Designing a minibinder against a Rosenbergiella DUF3850 protein

This site posed a problem of mixed chemistry. It combined an exposed strand whose backbone offered hydrogen bonds, a helix rich in leucine and isoleucine, and scattered charges of both signs. A binder had to cover the hydrophobic surface without stranding polar groups. The target was a DUF3850 domain-containing protein from Rosenbergiella, possibly just one domain of it. All structures and outcomes here were computed, and none came from an assay.

Target sequence: MAVIHELKINPEYFVEVKDGRKKAELRKADREFLRGDYLLLREWNGYRFDRQLPVKVTHILPVRDFIPGGDDWVIMSFRMVTLDDISEIISAKVNDAGESL

Starting binder, 80 residues: DNSNEIVEPKVKILKMEKDEEDPDDKKATVLLRERRDGKWGPWVKITLYKEGKNLWLEFNEPDADLSPLALLAASYIVFQ

Backbone model:
């Protein structure tokens, strides 16, 4: 099932995502990121978290395919999360609990 | 996922506002808590925003410990 990853993001990039101008993130893949996963972007202002914004990963580009030394890096393309997306997340969690009997 | 899992958030809406110019834009101030390991956590005040179909949120309490799933579920409960 899809995973929700919490990621820190600087305020200037947070604003660009919130305003729809930034649709991708470059990250070291210190965990498995998969298409269809969600990122909860947590705005970090240097001393505390402030705003948060969910996005859905729509594509993953392994950097190693293009740049020497990019072995652990990925570019994740994403879009804003909608209520329909959340409905699917909730439904999947309910079904998993019921079928795990 | 790791623990009991499962998100059982409770939401209490303190205030709901909608934009007169854009009725799809909404702002809700809520209290949210979630149940972990059979115990309810404290109520945490958050502000949920819907701008068109896009969702985002703002904590009013900086060190709140709420799971991502509880935050998303709260947005769904409030804005559906």
């Amino acid at each position: 099932m899809a995973v929700i990853h919490e990621l820190k993001i600087n305020p200037e990039y947070f604003v660009e995502v919130k305003d729809g101008r930034k649709k991708a993130e470059l990250r070291k893949a210190d965990r498995e990121f998969l298409r269809g996963d969600y990122l909860l972007l947590r705005e970090w202002n240097g001393y505390r978290f402030d705003r948060q914004l969910p996005v859905k990963v729509t594509h993953i580009l392994p950097v190693r395919d293009f740049i020497p030394g990019g072995d652990d890096w990925v570019i994740m393309s994403f879009r804003m999360v909608t209520l329909d997306d959340i409905s699917e997340i909730i439904s999947a969690k309910v079904n998993d609990a019921g079928e795990s009997l | 996922d790791n623990s009991n899992e499962i998100v059982e958030p409770k939401v209490k809406i303190l205030k709901m506002e909608k934009d007169e110019e854009d009725p799809d834009d909404k702002k809700a101030t809520v209290l949210l808590r979630e149940r972990r390991d059979g115990k309810w956590g404290p109520w945490v005040k958050i502000t949920l925003y819907k701008e068109g179909k896009n969702l985002w949120l703002e904590f009013n309490e900086p060190d709140a410990d709420l799971s991502p799933l509880a935050l998303l579920a709260a947005s769904y409960i409030v804005f559906q």

The binder initially laid its fourth strand beside the target's Gln52 and its helix against the target's Leu83, Ile86 and Ile90. Every edit was made to the binder, on the running best, which at first was this starting design.

1. Computed for isoleucine 6 to proline with serine 75 to glycine: weaker binding to the target. Loop position 6 had no stable contact either way, and helix position 75 had only grazed the target's Leu83 and Ile86. A salt bridge from the binder's Glu51 to the target's Lys18 disappeared. Glycine may have destabilized the helix, though proline could also have contributed.

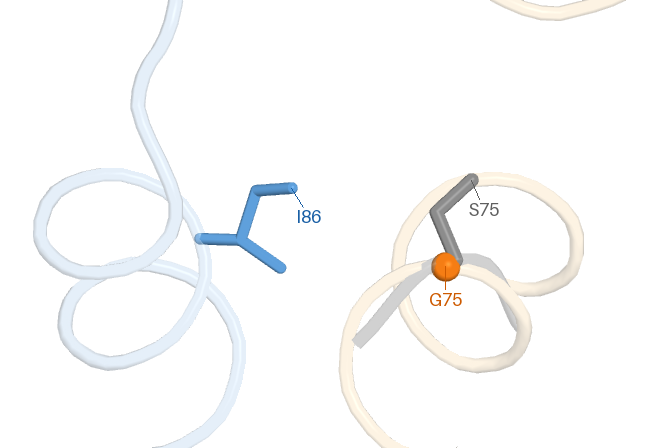
Serine 75 to glycine near the target's Ile86, with the old side chain gray, the new one orange and target residues blue. The close-ups each come from a single predicted structure, whose polar contacts are dashed; the text follows the consensus of the predictions, so the two can differ.

2. The predicted grip of the mutant combining leucine 57 to glutamine, proline 68 to glutamate and phenylalanine 79 to tryptophan loosened greatly. No reliable complex emerged, so its contacts were unknown. In the binder's helix, Pro68 had rested against the target's Ile4, Glu6 and Leu40, where glutamate would plausibly meet both a like charge and a hydrophobic surface.

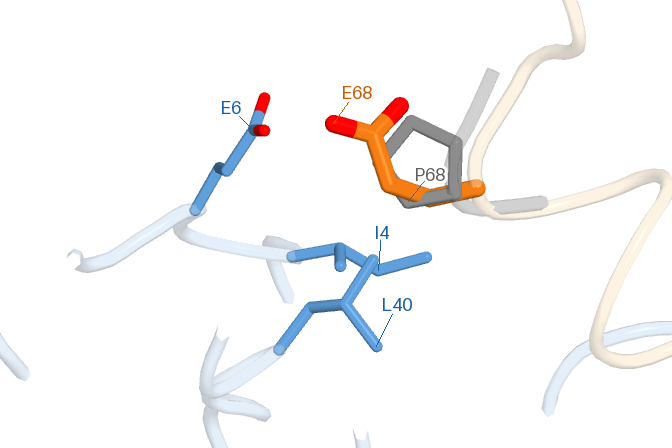
Proline 68 to glutamate, with the target's Ile4, Glu6 and Leu40.

3. After glutamate 58 to lysine and leucine 72 to asparagine, the binder was predicted to hold the target far more loosely than the running best did. It could not be placed with confidence. Lysine might have relieved repulsion between strand position 58 and the target's Asp50, but asparagine was probably a poor replacement for a helix leucine nestled against the target's Pro54 and Ile86.

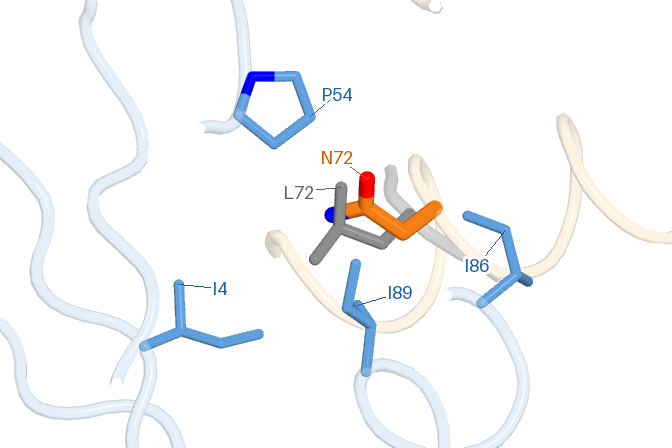
Leucine 72 to asparagine, with the target's Ile4, Pro54, Ile86 and Ile89.

4. Modelled binding after leucine 71 to phenylalanine and glutamine 80 to glutamate was on par with that of the running best. The larger helix residue reached the target's Leu40 and Pro54, while the terminal residue still only brushed the target's Leu83. The binder's Asp65 also gained a salt bridge to the target's Arg42. The added contacts brought no evident benefit, and neither edit was kept.

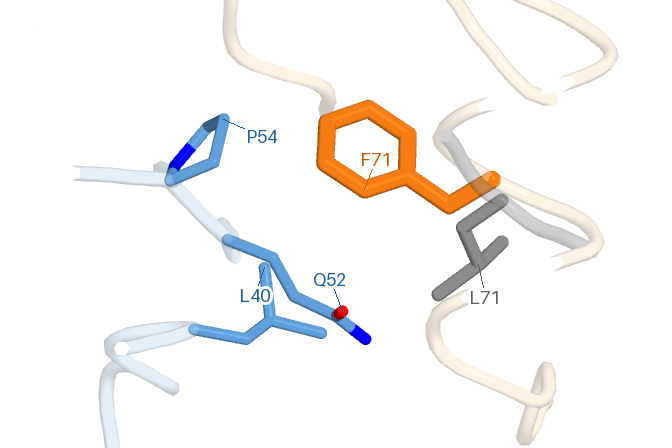
Leucine 71 to phenylalanine, with the target's Leu40, Gln52 and Pro54.

5. The mutant with leucine 55 to isoleucine and leucine 57 to aspartate was predicted to be the stronger binder, and became the running best. Both edits lay in the fourth strand. Ile55 still touched the target's Leu83 and Ile86, though no longer Thr82, and Asp57 kept the backbone hydrogen bond to the target's Gln52. The binder's Phe59 added one to the target's Asp50 backbone. Beta-branched isoleucine favors strands and may have helped extend this pairing.

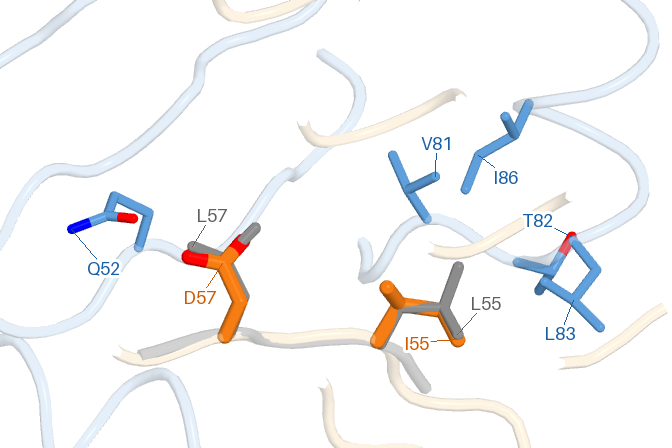
Leucine 55 to isoleucine and leucine 57 to aspartate, with the target's Gln52, Thr82, Leu83 and Ile86.

6. Computed for tyrosine 76 to tryptophan with phenylalanine 79 to tryptophan: weaker binding. These helix positions kept their target partners, Ile86, Ser87 and Ile90 for the first and Leu83 for the second. The binder's Ala73 gained contact with the target's Ile90, while its Lys50 left the target's Leu83. Two enlarged rings may have crowded the helices, but the contacts did not settle this.

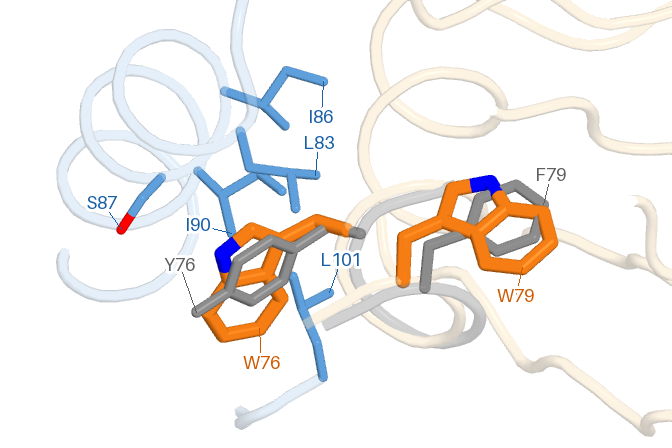
Tyrosine 76 and phenylalanine 79 to tryptophan, with the target's Leu83, Ile86, Ser87 and Ile90.

7. With asparagine 54 to arginine and aspartate 57 to serine, the predicted grip tightened, and both strand edits were carried forward. Asn54 had touched the target's Met80; arginine kept that contact and reached the target's Lys18, hydrogen bonding to its backbone. Ser57 preserved the strand pairing and made further hydrogen bonds to the target's Gln52. Either the long reach of arginine or the compact hydroxyl of serine could have explained the gain.

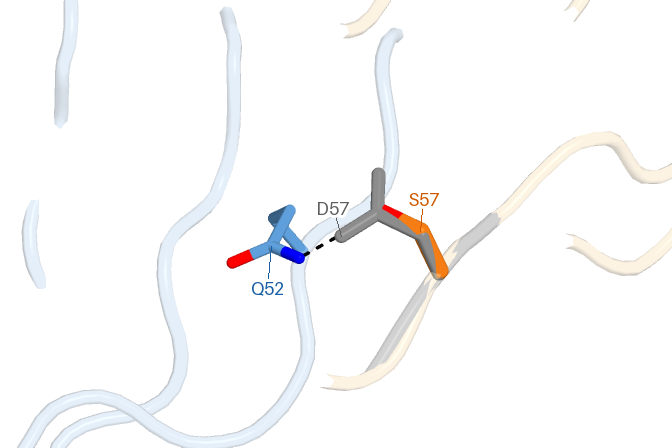
Aspartate 57 to serine, with the target's Gln52.

8. After proline 68 to alanine, alanine 73 to glutamine and tyrosine 76 to tryptophan, the binder was expected to hold on more tightly, and this mutant became the running best. All three edits were in the helix. Unlike proline, alanine has a backbone NH, and Ala68 made a backbone hydrogen bond to the target's Glu6. Gln73 settled against the target's Ile90, and Trp76 covered the same target residues as tyrosine had. Tryptophan 76 had also appeared in mutant 6, so its value remained uncertain.

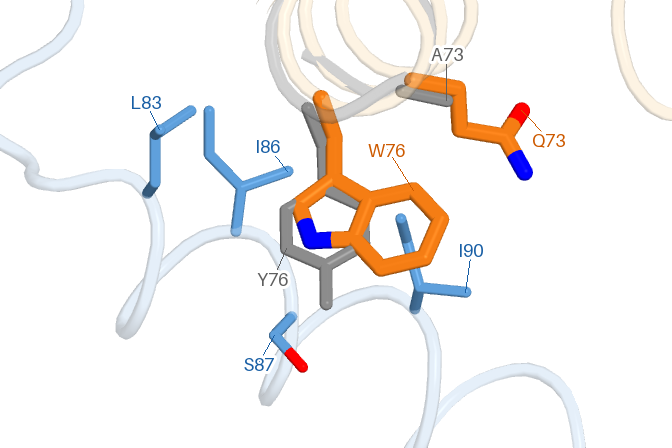
Tyrosine 76 to tryptophan and alanine 73 to glutamine, with the target's Leu83, Ile86, Ser87 and Ile90.

9. Predicted binding after isoleucine 46 to glutamate, proline 62 to aspartate and leucine 72 to glutamate was far worse than that of the running best. No trustworthy bound arrangement was found. Strand residue Ile46 and loop residue Pro62 had scarcely met the target, whereas Leu72 had sat against its Pro54 and Ile86. Burying a charge there was the likeliest fault, echoing mutant 3.

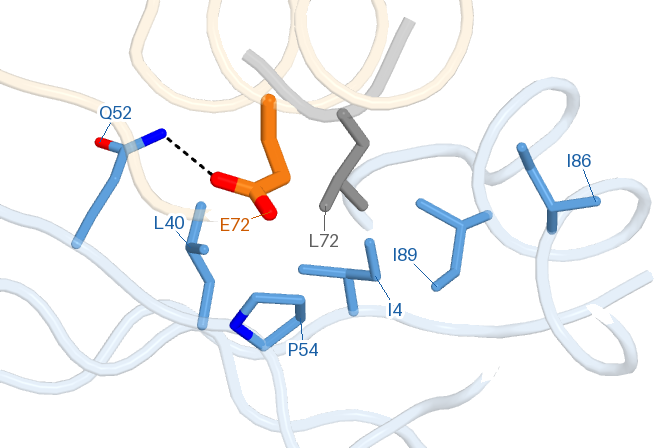
Leucine 72 to glutamate, with the target's Ile4, Leu40, Pro54, Ile86 and Ile89.

10. The mutant with serine 3 to proline, lysine 53 to tryptophan and leucine 69 to methionine was the stronger binder by prediction, and replaced the running best. The amino-terminal loop engaged the target, Pro3 meeting its Glu6 and the binder's Asn4 hydrogen bonding to its Ile4 backbone. In another loop, Trp53 spread over the target's Asp19, Gly20 and Met80, where lysine had made only slight contact. Flexible Met69 in the helix added the target's Ile89 and Ile90 to the existing Lys93 contact. Each edit widened the interface, so none could take sole credit.

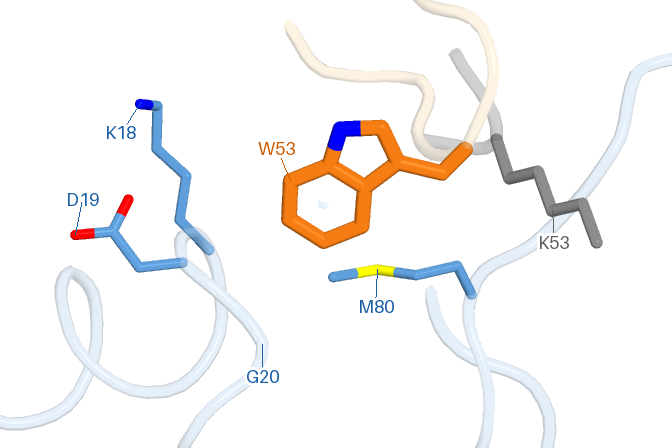
Lysine 53 to tryptophan, with the target's Lys18, Asp19, Gly20 and Met80.

11. Computed for glutamate 58 to tyrosine, leucine 72 to tryptophan and tryptophan 76 to histidine: much weaker binding. Tyr58 removed the like charge beside the target's Asp50, His76 hydrogen bonded to the target's Ser87, and Trp72 additionally reached the target's Ile4, Tyr38 and Leu40. Yet the binder's Trp53 lost the target's Asp19 and Gly20. The bulk at position 72 may have shifted the binder.

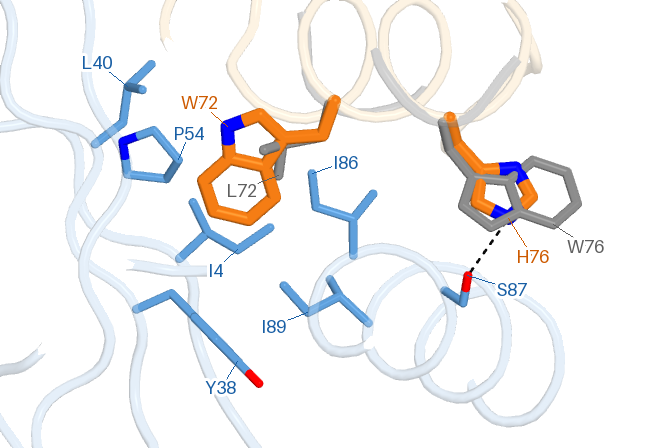
Leucine 72 to tryptophan and tryptophan 76 to histidine, with the target's Ile4, Tyr38, Leu40, Pro54 and Ser87.

12. The modelled grip loosened sharply with asparagine 4 to leucine and serine 57 to glutamine. Leu4 found the target's Ala2 and Tyr38, but lacked the amide that had hydrogen bonded to the target's Ile4 backbone. Gln57 retained the backbone pairing with the target's Gln52 but lost serine's side-chain hydrogen bond. Both positions seemed to reward a precisely placed polar group.

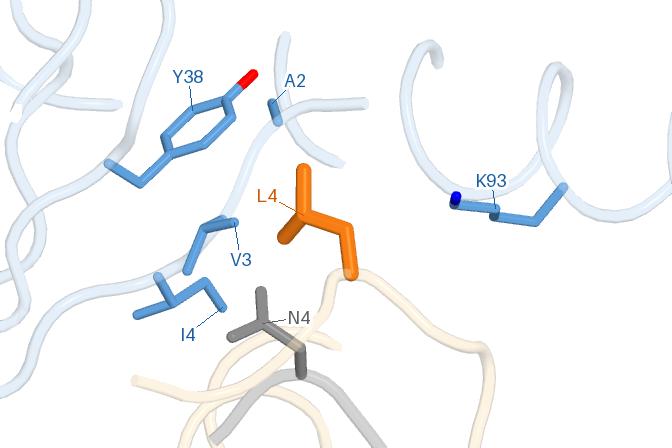
Asparagine 4 to leucine, with the target's Ala2, Val3, Ile4, Tyr38 and Lys93.

13. After tryptophan 53 to arginine, phenylalanine 59 to glutamate and leucine 66 to isoleucine, the binder was predicted to hold on far more loosely. Arg53 abandoned the patch that tryptophan had covered, and loop residue Ile66 had no lasting contact. Strand residue Glu59 gained a salt bridge to the target's Arg42 but gave up contact with its Phe49, and the binder's Asp65 lost its own bridge to that arginine. The new polar bonds apparently could not replace two aromatic rings.

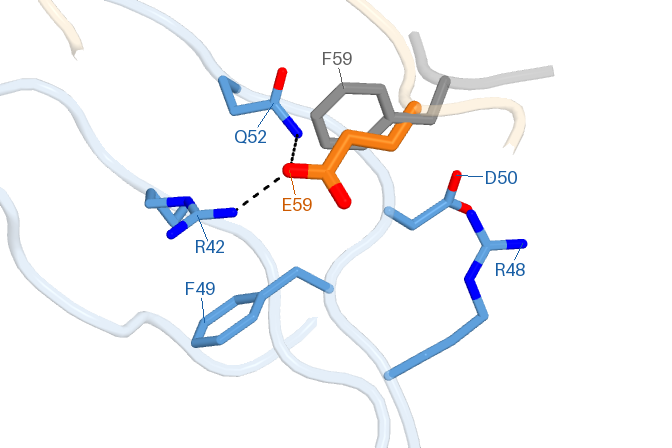
Phenylalanine 59 to glutamate, with the target's Arg42, Arg48, Phe49, Asp50 and Gln52.

14. Computed binding after proline 3 to aspartate, serine 57 to leucine and tryptophan 76 to tyrosine was far worse than that of the running best. Asp3 put a negative charge beside the target's Glu6, and Leu57 forfeited the side-chain hydrogen bond to the target's Gln52. Tyr76 kept tryptophan's partners, which made the other two edits the likelier causes.

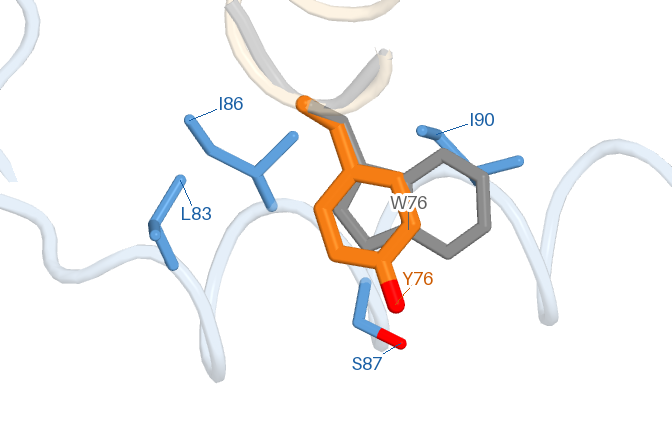
Tryptophan 76 to tyrosine, with the target's Leu83, Ile86, Ser87 and Ile90.

15. The mutant with aspartate 63 to serine and phenylalanine 79 to arginine was predicted to be much the weaker binder. Loop position 63 lost only fleeting contacts with the target's Tyr47 and Arg48. Arg79 still touched the target's Leu83, but a charged side chain presumably covered it less favorably than a ring. The binder's Pro3 and Asn4 also lost contacts, for no obvious reason.

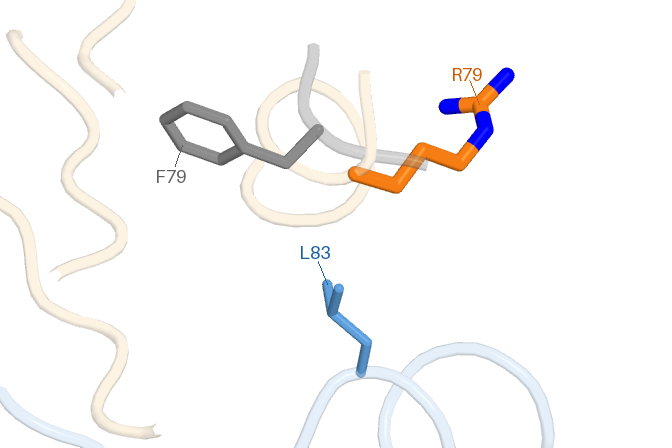
Phenylalanine 79 to arginine, with the target's Leu83.

16. Computed for proline 3 to tyrosine, tryptophan 56 to leucine and leucine 72 to isoleucine: far weaker binding. Tyr3 left the target's Glu6. Strand residue Leu56 gained the target's Phe14 but lost its Arg51, while Ile72 traded the target's Pro54 and Ile89 for Ile4. The latter two edits stayed hydrophobic, suggesting that shape mattered too.

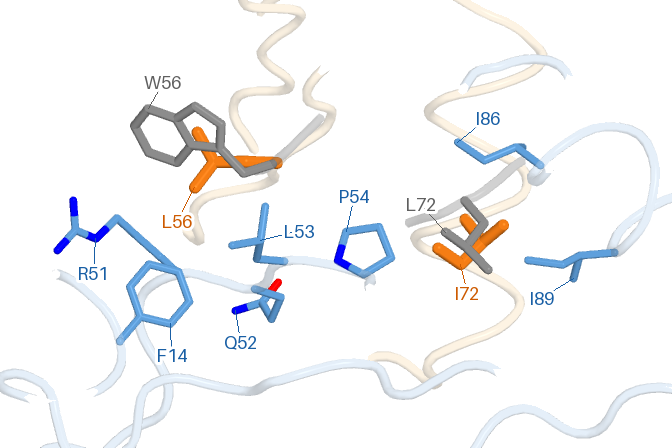
Tryptophan 56 to leucine and leucine 72 to isoleucine, with the target's Phe14, Arg51, Pro54, Ile86 and Ile89.

17. The expected grip of the mutant with asparagine 4 to leucine and alanine 68 to isoleucine loosened greatly. Leu4 again exchanged side-chain hydrogen bonds for wider nonpolar contact, and Ile68 moved from the target's Glu6 to its Ile4 and Leu40. As in mutant 12, the binder's Pro3 and Trp53 lost contacts, hinting that the shared leucine disturbed the fit.

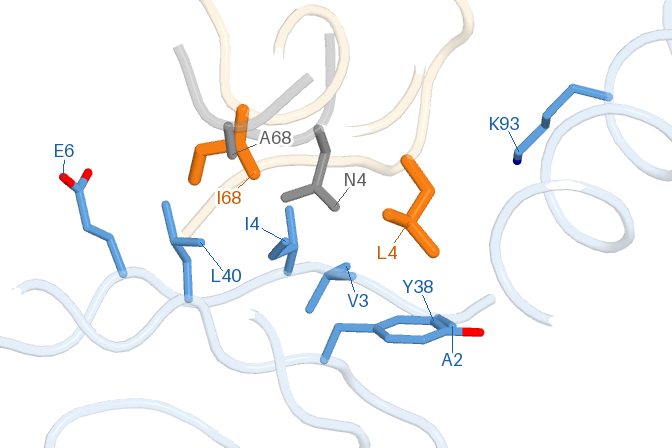
Asparagine 4 to leucine and alanine 68 to isoleucine, with the target's Val3, Ile4, Glu6, Tyr38 and Leu40.

18. After asparagine 4 to glutamate, tryptophan 53 to tyrosine and aspartate 63 to tyrosine, the modelled binder held on more loosely than the running best did. Glu4, unable to donate asparagine's hydrogen bonds, had no persistent target contact. Tyr53 merely skimmed the target's Met80 and Val81, and Tyr63 stayed peripheral. Losing the two loop anchors probably explained the decline.

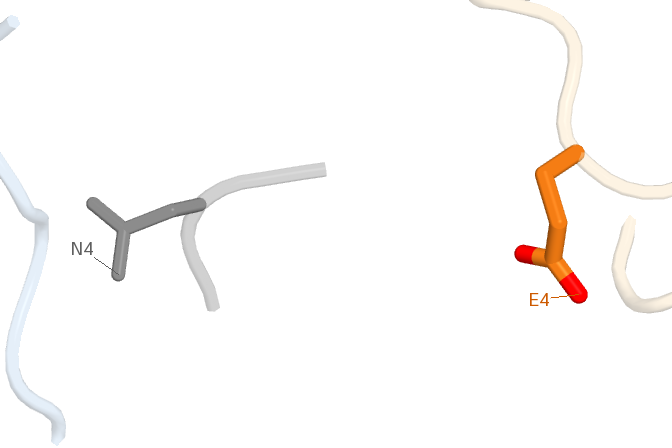
Asparagine 4 to glutamate, with the old binder laid onto the new pose and no target residue near enough to draw.

19. Predicted binding after arginine 54 to methionine and methionine 69 to leucine was worse than that of the running best. Met54 escaped the like charge of the target's Lys18, but surrendered the hydrogen bond to its backbone and a salt bridge that arginine had been making to the target's Asp19. Leu69 made only glancing contact where methionine had lain along the target's helix. Either loss could have mattered.

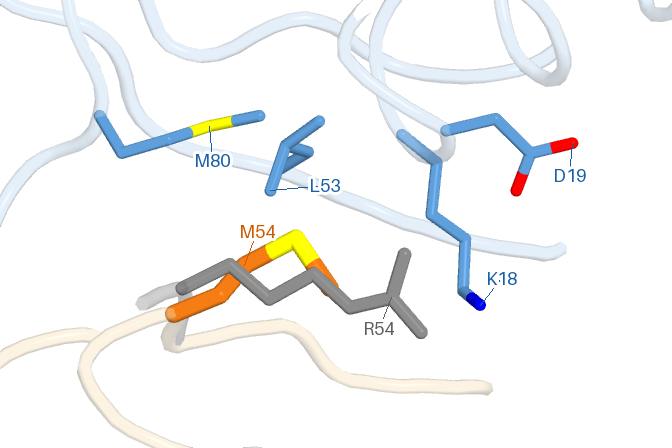
Arginine 54 to methionine, with the target's Lys18, Asp19, Leu53 and Met80.

The overall best was mutant 10, which accumulated the edits of mutants 5, 7, 8 and 10. It had a confidently modelled interface and was predicted to bind far better than the starting design.

Final binder: DNPNEIVEPKVKILKMEKDEEDPDDKKATVLLRERRDGKWGPWVKITLYKEGWRIWSEFNEPDADLSAMALLQASWIVFQ

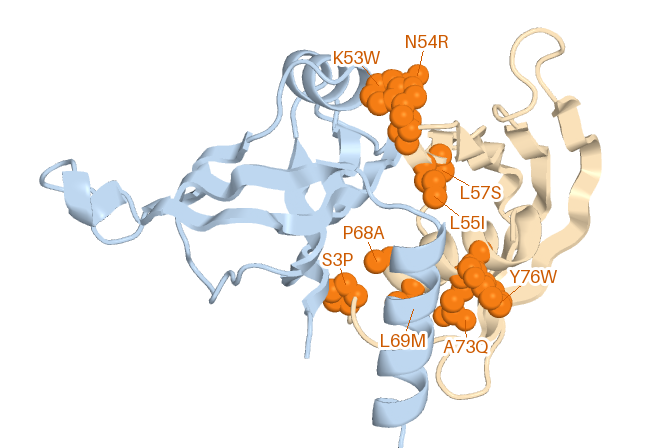
The final complex, with the target pale blue, the binder pale orange and side chains that differ from the start as orange spheres.

Because edits always came in groups, the preferences of single positions remained inferences. Along the binder's strand, the predictions favored backbone pairing with the target's Asp50 and Gln52, supported by hydrophobic Ile55, aromatic Trp56 and Phe59, and a small hydroxyl at 57. Near the target's Lys18, Asp19 and Met80, they favored the broad ring of Trp53 and the long, positively charged Arg54.

In the binder's helix, the predictions favored small Ala68 beside the target's Glu6, flexible Met69 against its Ile89 and Ile90, Leu72 against its Pro54 and Ile86, an aromatic ring at 76, and Phe79 over its Leu83. In the amino-terminal loop, they favored Pro3 and the hydrogen-bonding amide of Asn4.

The changes to avoid, by these predictions, were polar, charged or reshaped side chains at binder position 72, acids facing the target's Glu6, charges replacing the binder's aromatic rings, and hydrophobic residues replacing its well-placed hydrogen bond donors.